Interviewer: The target is YxiS, a protein from Bacillota. Its site is mostly helical, with adjoining loops, and the binder is a nanobody, numbered sequentially along its chain.

Target: MNDKDKIIIDNYQQNEKMMILVFAQWCVNNDLDPLEVYYKAYPHQQQNKVLEEMTEQTVAKEEADFIATETVLQALQLFGNDDLAFTVQEEAENFIKRSHK

Starting nanobody: QVQLQESGGGLVQPGGSLRLSCAASGDILEFITEGWYRQAPGHQRELVAVKVLSRISLYTESVKGRFTISRDNARKMVYLQMNSLKPEDTAVYYCNALVVIEEDGREVLQFYWGQGTQVTVSS

This is the structural model for those sequences.
Amino acid sequence: MNDKDKIIIDNYQQNEKMMILVFAQWCVNNDLDPLEVYYKAYPHQQQNKVLEEMTEQTVAKEEADFIATETVLQALQLFGNDDLAFTVQEEAENFIKRSHK
Amino acid sequence: QVQLQESGGGLVQPGGSLRLSCAASGDILEFITEGWYRQAPGHQRELVAVKVLSRISLYTESVKGRFTISRDNARKMVYLQMNSLKPEDTAVYYCNALVVIEEDGREVLQFYWGQGTQVTVSS
């Protein structure tokens, strides 16, 4: 394993909180409960304290910058959260279908 | 291409202060995260402070209340104000950013790292 691979691996492990926060803020921006969406993707997972902590760090959607769904999908996939990325994709498609005009 | 360049490191006595700067250059569409990591000899690189979505600041526990991360959006600069420095803060400090760039007509996320700046706190 070369030094660049180690740096990448270490950054992913330390960046988990950041990606959960990006996900949680995207949920808030779209009037979704981050906990509800997360446990839809992982229905058997026990209490996730990092998710709860990061959800508390979000700001109201009126105070937040826009976050593109594709940005969230790429971020989640970058950190190996493919099941959560799939759930995010489904929620986003539901917005598009409901947003008819 | 995108480059990150740190400055502001140096030697300081315990209780002193330093301000690190990170300049970003290149065609960056959006910053998703930007911040500071540090690595002491024999240790893993650890997160120090990060600005998420250009708004929300996260800090590792050992630096809360002593370090402040801030951003100058116009100049694409991020700063780390380090106060009340301790010997255990001695490390190489790295700027890091996760950004949206355009590559082959597509928007993609990419990490970038600076080369690091040494901070030494000696008693």

Designer: Every structure and binding effect here is computed, not measured. Each step is compared with the reference, the best design so far.

Interviewer: The first step puts methionine in place of Thr33, which touches target Met18 from CDR1, and glutamate in place of Val108, which grazes target Gln74 from CDR3. Will the target be bound less tightly?

Designer: Yes, less tightly, by prediction. Methionine adds target Leu21 and Val22, while glutamate still only grazes. The contacts don't explain the decline, and neither replacement can be singled out.

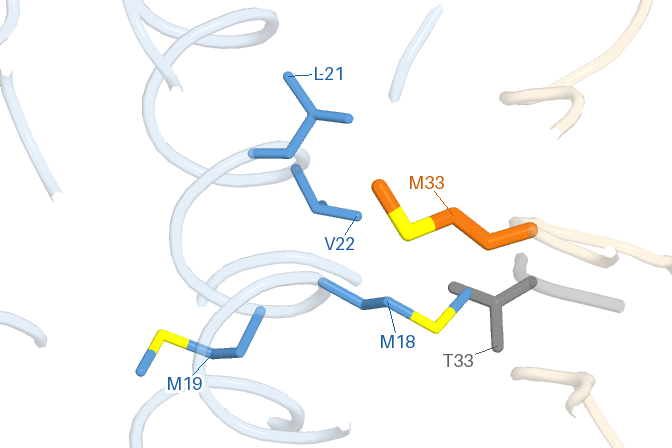
Methionine (orange) in place of Thr33 (gray), with target Met18, Leu21 and Val22 (blue). Dashes in these pictures mark polar contacts in a single prediction; some don't hold up in repeat predictions, and the text doesn't count them.

Interviewer: In CDR2, Val52 rests on target Leu21. Where does phenylalanine in its place stand?

Designer: Behind the reference in predicted binding. The ring meets target Val22 and Ile67, but the pose shifts and binder Leu53 and Ile56 lose packing. It is probably too bulky.

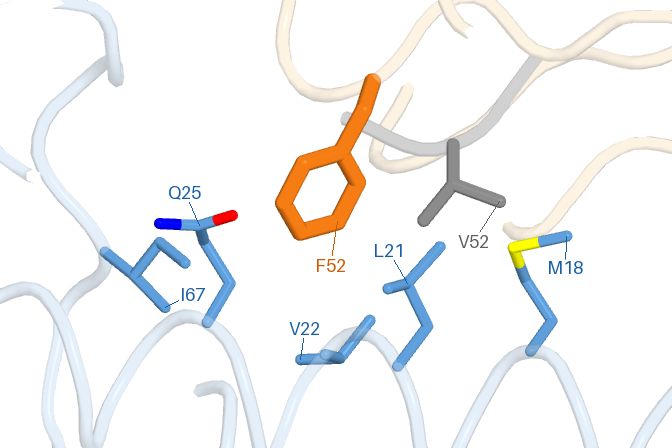
Phenylalanine in place of Val52, with target Leu21, Val22 and Ile67.

Interviewer: Is binding preserved with arginine in place of Asn96, a CDR3 residue without a steady contact?

Designer: No, predicted binding is reduced. Arginine only brushes target Asn15, and binder Phe111 leaves target Leu78, which may be the cost.

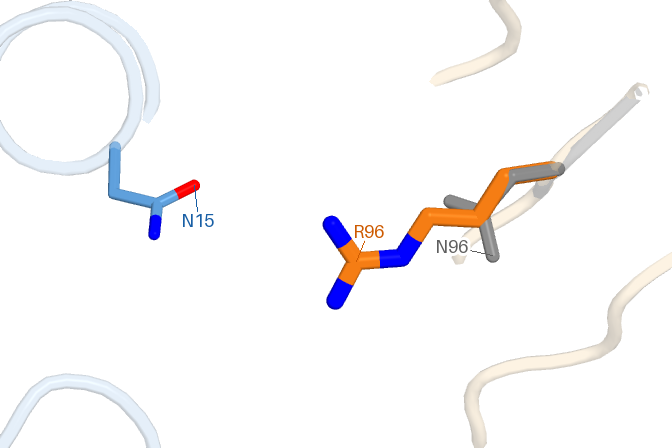
Arginine in place of Asn96, with target Asn15.

Interviewer: CDR3's Leu109 lies against target Thr71, Gln74 and Ala75, its backbone hydrogen-bonded to that glutamine. Does tryptophan in its place tighten or loosen the modelled complex?

Designer: It loosens it greatly, leaving no reliable pose. The double ring may not fit against this helix.

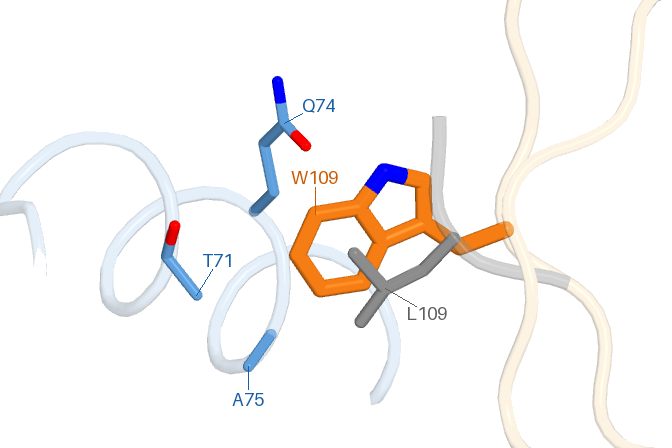
Tryptophan in place of Leu109, with target Thr71, Gln74 and Ala75.

Interviewer: Take serine in place of Thr33, which touches target Met18, with lysine in place of Leu109, on the target's Gln74 helix. An improvement?

Designer: No, a large predicted setback, and the nanobody cannot be placed confidently. Burying lysine's charge could be costly, but serine may contribute too.

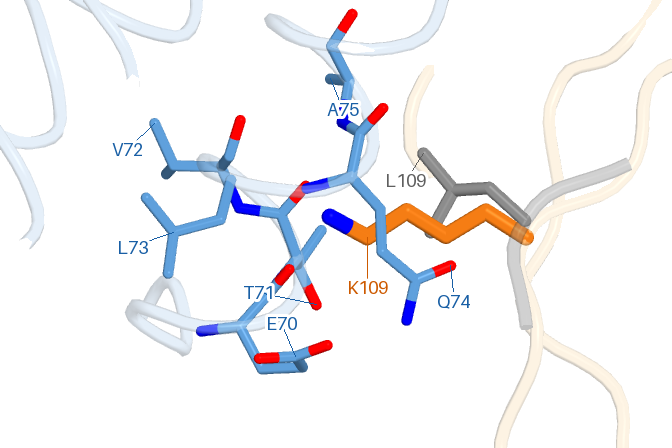
Lysine in place of Leu109, overlaid on the earlier pose, with target Thr71, Gln74 and Ala75.

Interviewer: CDR2's Ile56 touches target Leu21. Does methionine in its place make the association less stable?

Designer: No, the modelled association becomes more stable, and this is the new reference. Methionine spans target Leu21 and Gln25, and binder Ser54 gains hydrogen bonds to target Asp65. The longer reach probably helps.

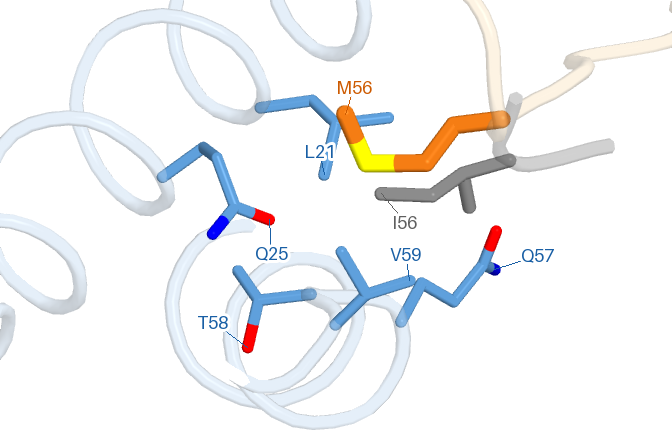
Methionine in place of Ile56, with target Leu21 and Gln25.

Interviewer: Binder Leu109 now rests on target Gln74 and Ala75. Will binding be less tight with threonine in its place?

Designer: No, about equally tight in the model, so leucine stays. Threonine loses target Ala75 but keeps the packing and backbone bond at Gln74, adding another hydrogen bond there that may compensate.

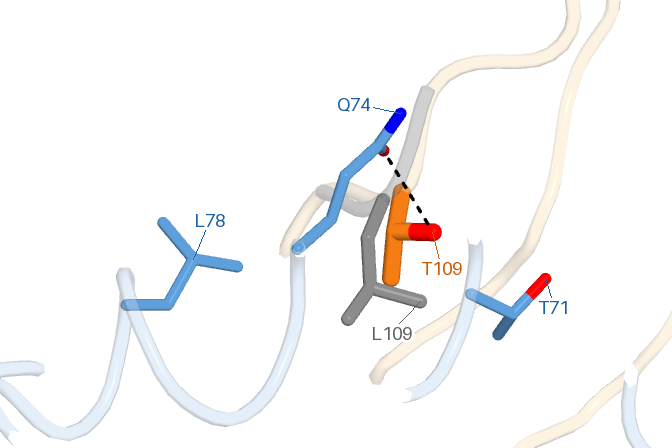
Threonine in place of Leu109, with target Thr71, Gln74 and Leu78.

Interviewer: CDR2's Tyr59 has no lasting target contact. Where does threonine in its place stand?

Designer: Level with the reference, by prediction, and it isn't kept. Threonine makes no lasting contact either, which probably explains the tie.

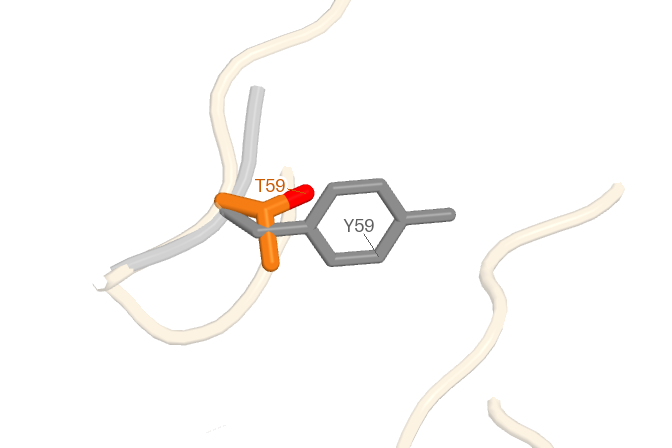
Threonine in place of Tyr59, with no target residue close enough to draw.

Interviewer: Is binding preserved with glutamine in place of Glu30, which skims target Phe66 from CDR1?

Designer: Preserved and improved, by prediction, so it joins the reference. Glutamine hydrogen-bonds to the backbone of target Phe66, though binder Ser54 loses its bonds. An amide can donate a hydrogen bond where a carboxylate cannot, which may suit this loop.

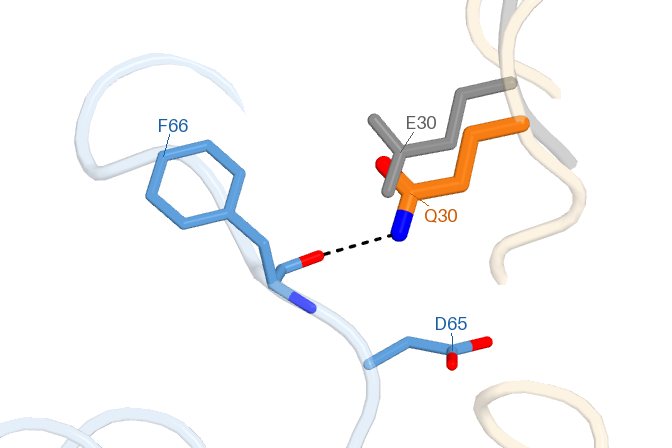
Glutamine in place of Glu30, with target Asp65 and Phe66.

Interviewer: Next come phenylalanine in place of Met56, which touches target Leu21 and Gln25, and arginine in place of Asn96, still without a steady partner. Is the modelled complex tighter or looser?

Designer: Tighter, and both are carried forward. Phenylalanine lies against target Leu21, Met54 and Gln57, while arginine merely grazes target Asn15. Binder Arg55 gains hydrogen bonds to target Gln25 and Gln57, and binder Tyr37 loses its bond to target Asn15. The ring plausibly suits this largely nonpolar patch, and arginine alone hurt earlier, but this step doesn't separate them.

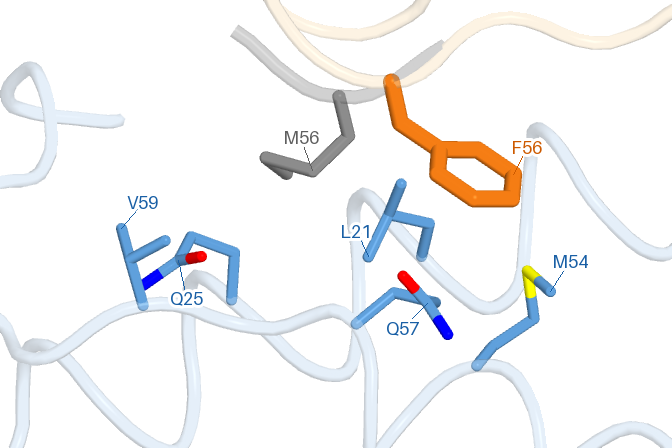
Phenylalanine in place of Met56, with target Leu21, Met54 and Gln57.

Interviewer: CDR2's Leu53 nestles among target Val22, Gln25 and Ile67. Is histidine in its place an improvement?

Designer: No, predicted binding is far worse, with no dependable pose. A polar ring probably suits this mostly greasy spot poorly.

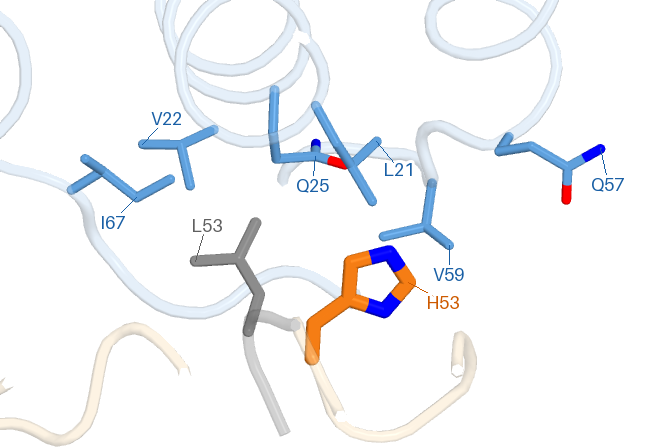
Histidine in place of Leu53, with target Val22, Gln25 and Ile67.

Interviewer: Consider proline in place of CDR2's Val50, which brushes target Met18, and isoleucine in place of Arg96, which brushes target Asn15. Is the association less stable?

Designer: Yes, less stable as computed. Proline settles on target Met18 and isoleucine on target Tyr12, but the pose moves and framework residues His43, Gln44 and Glu46 lose their hold on target Ile7 and Ile8. That may outweigh the gains, and either replacement could be responsible.

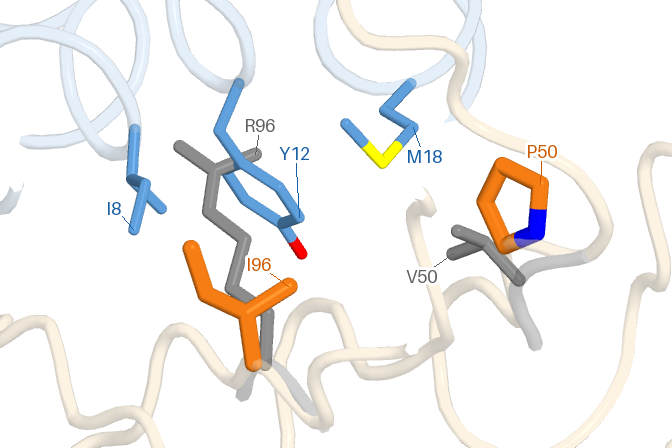
Isoleucine in place of Arg96 and proline in place of Val50, with target Ile8, Tyr12 and Met18.

Interviewer: CDR1's Ile32 touches target Thr71. Will the target be held less tightly with leucine in its place?

Designer: No, about equally tightly in the model, so isoleucine stays. Leucine keeps that contact and adds target Val22. The two similar side chains seem interchangeable here.

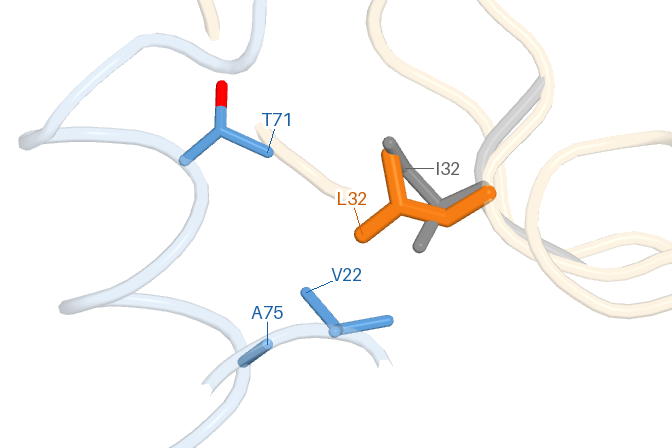
Leucine in place of Ile32, with target Val22 and Thr71.

Interviewer: Binder Leu109 now touches target Gln74, Ala75 and Leu78. Where does asparagine in its place stand?

Designer: Far behind the reference in predicted binding. It keeps target Gln74 and bonds to the backbone of target Thr71, but abandons Ala75 and Leu78, and binder Arg55 loses its hydrogen bonds. Nonpolar contact probably matters. Threonine, tolerated in an earlier reference, at least offers a methyl group.

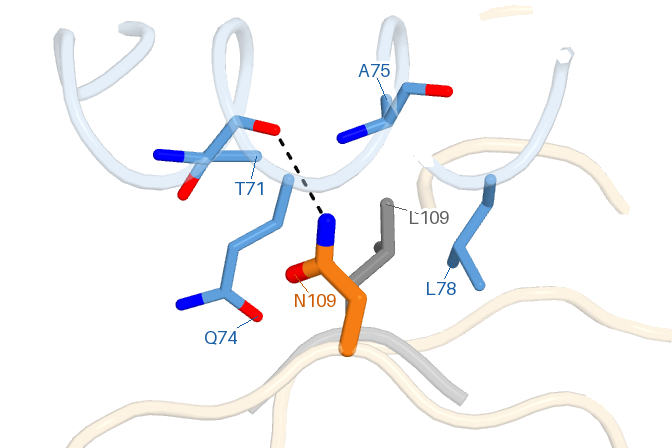
Asparagine in place of Leu109, with target Thr71, Gln74, Ala75 and Leu78.

Interviewer: CDR2's Arg55 hydrogen-bonds to target Gln25 and the Gln57 backbone, and leans on target Val59. Is binding preserved with valine in its place?

Designer: No, it's predicted to fall. Valine keeps the packing, but its side chain cannot hydrogen-bond, which is the likely cost.

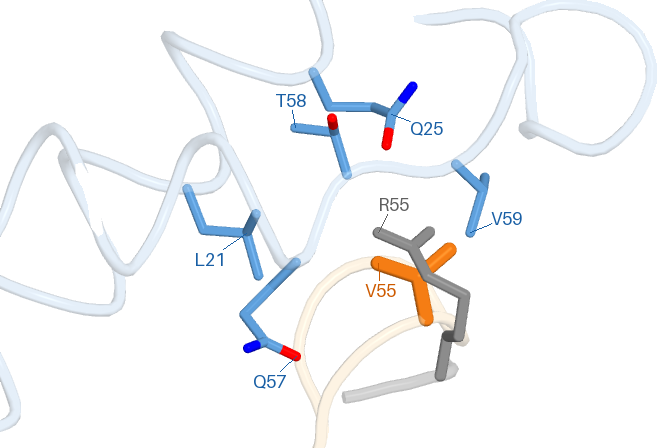
Valine in place of Arg55, with target Gln25, Gln57 and Val59.

Interviewer: Does glycine in place of Leu109, which covers target Gln74, Ala75 and Leu78, tighten or loosen the modelled complex?

Designer: It loosens it sharply. Glycine retains only the backbone bond to target Gln74, and binder Glu107 loses its own. Lost packing and a floppier loop are plausible causes.

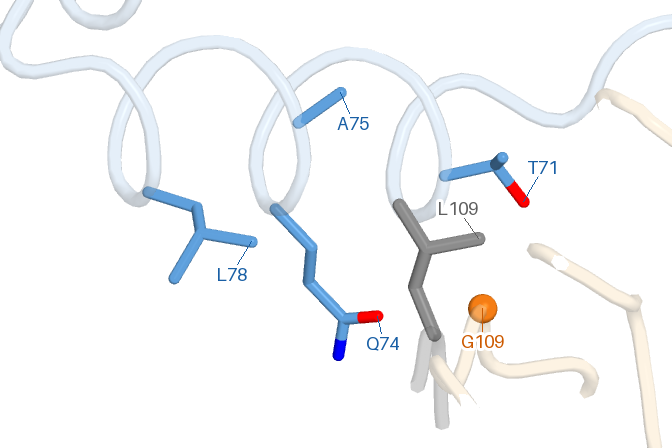
Glycine in place of Leu109, with target Gln74, Ala75 and Leu78.

Interviewer: Is tryptophan in place of Val52, now against target Met18 and Leu21, an improvement?

Designer: No, it's a big move backward in the prediction, and no trustworthy pose emerges. As with phenylalanine, there seems to be too little room.

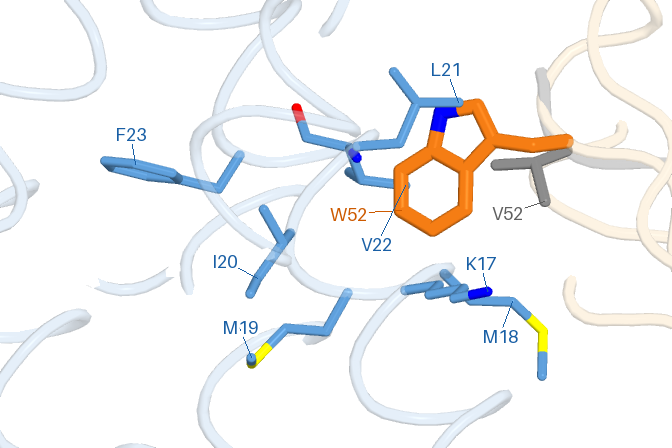
Tryptophan in place of Val52, overlaid on the earlier pose, with target Met18, Leu21 and Val22.

Interviewer: Does tyrosine in place of Leu53, amid target Val22, Gln25 and Ile67, make the association less stable?

Designer: Yes, far less stable in the model. Tyrosine keeps those partners and even bonds to the backbone of target Val22. But binder Arg55 loses its hydrogen bonds and binder Phe56 slips off target Met54, suggesting that the ring displaces its neighbors.

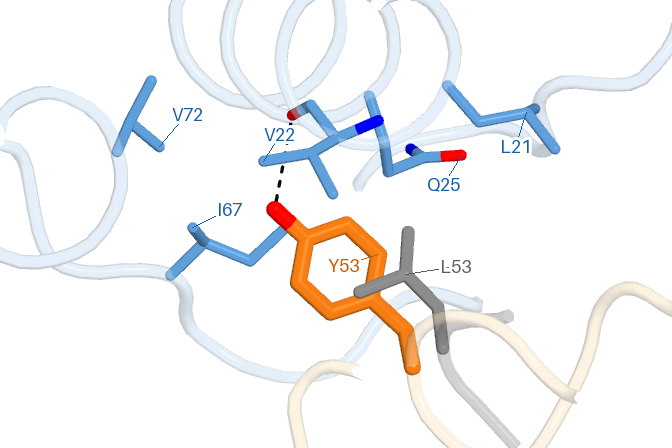
Tyrosine in place of Leu53, with target Val22, Gln25 and Ile67.

Interviewer: Which design is best overall?

Designer: The one with glutamine in place of Glu30, phenylalanine in place of Ile56 and arginine in place of Asn96. Its predicted binding is far better than the starting nanobody's, and its interface is modelled with confidence.

Its sequence: QVQLQESGGGLVQPGGSLRLSCAASGDILQFITEGWYRQAPGHQRELVAVKVLSRFSLYTESVKGRFTISRDNARKMVYLQMNSLKPEDTAVYYCRALVVIEEDGREVLQFYWGQGTQVTVSS

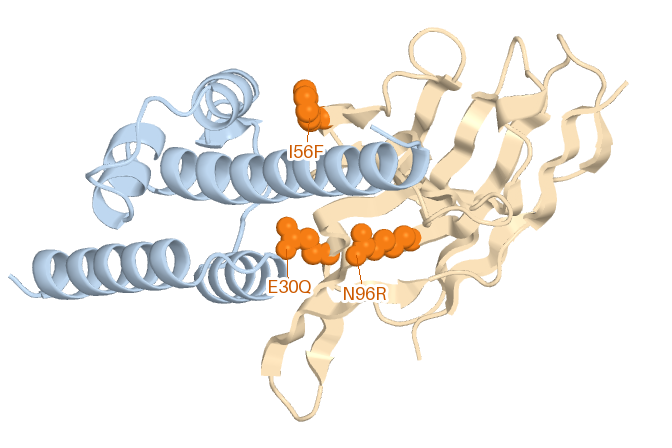
The final complex, with the target pale blue, the binder pale orange and the changed side chains as orange spheres.

Interviewer: So what does this target want from a binder?

Designer: The predictions favor a CDR2 fitted closely to target Met18, Leu21, Val22 and their surroundings. That means compact aliphatic side chains at binder positions 52 and 53, a hydrogen-bonding arginine at 55, and a long or aromatic hydrophobe at 56. In CDR1, they favor glutamine at 30 for the target's loop backbone, and either isoleucine or leucine at 32.

In CDR3, position 109 holds the target's Gln74 helix through a backbone bond and leucine's packing, with threonine the only tolerated substitute among those tried. Binder Arg96 shows no benefit of its own. The framework also takes part, along the target helix from Ile7 to Gln14.

The predictions argue against rings at binder positions 52 and 53, against tryptophan, asparagine, glycine and possibly lysine at 109, and against gaining a local contact at the expense of those around it.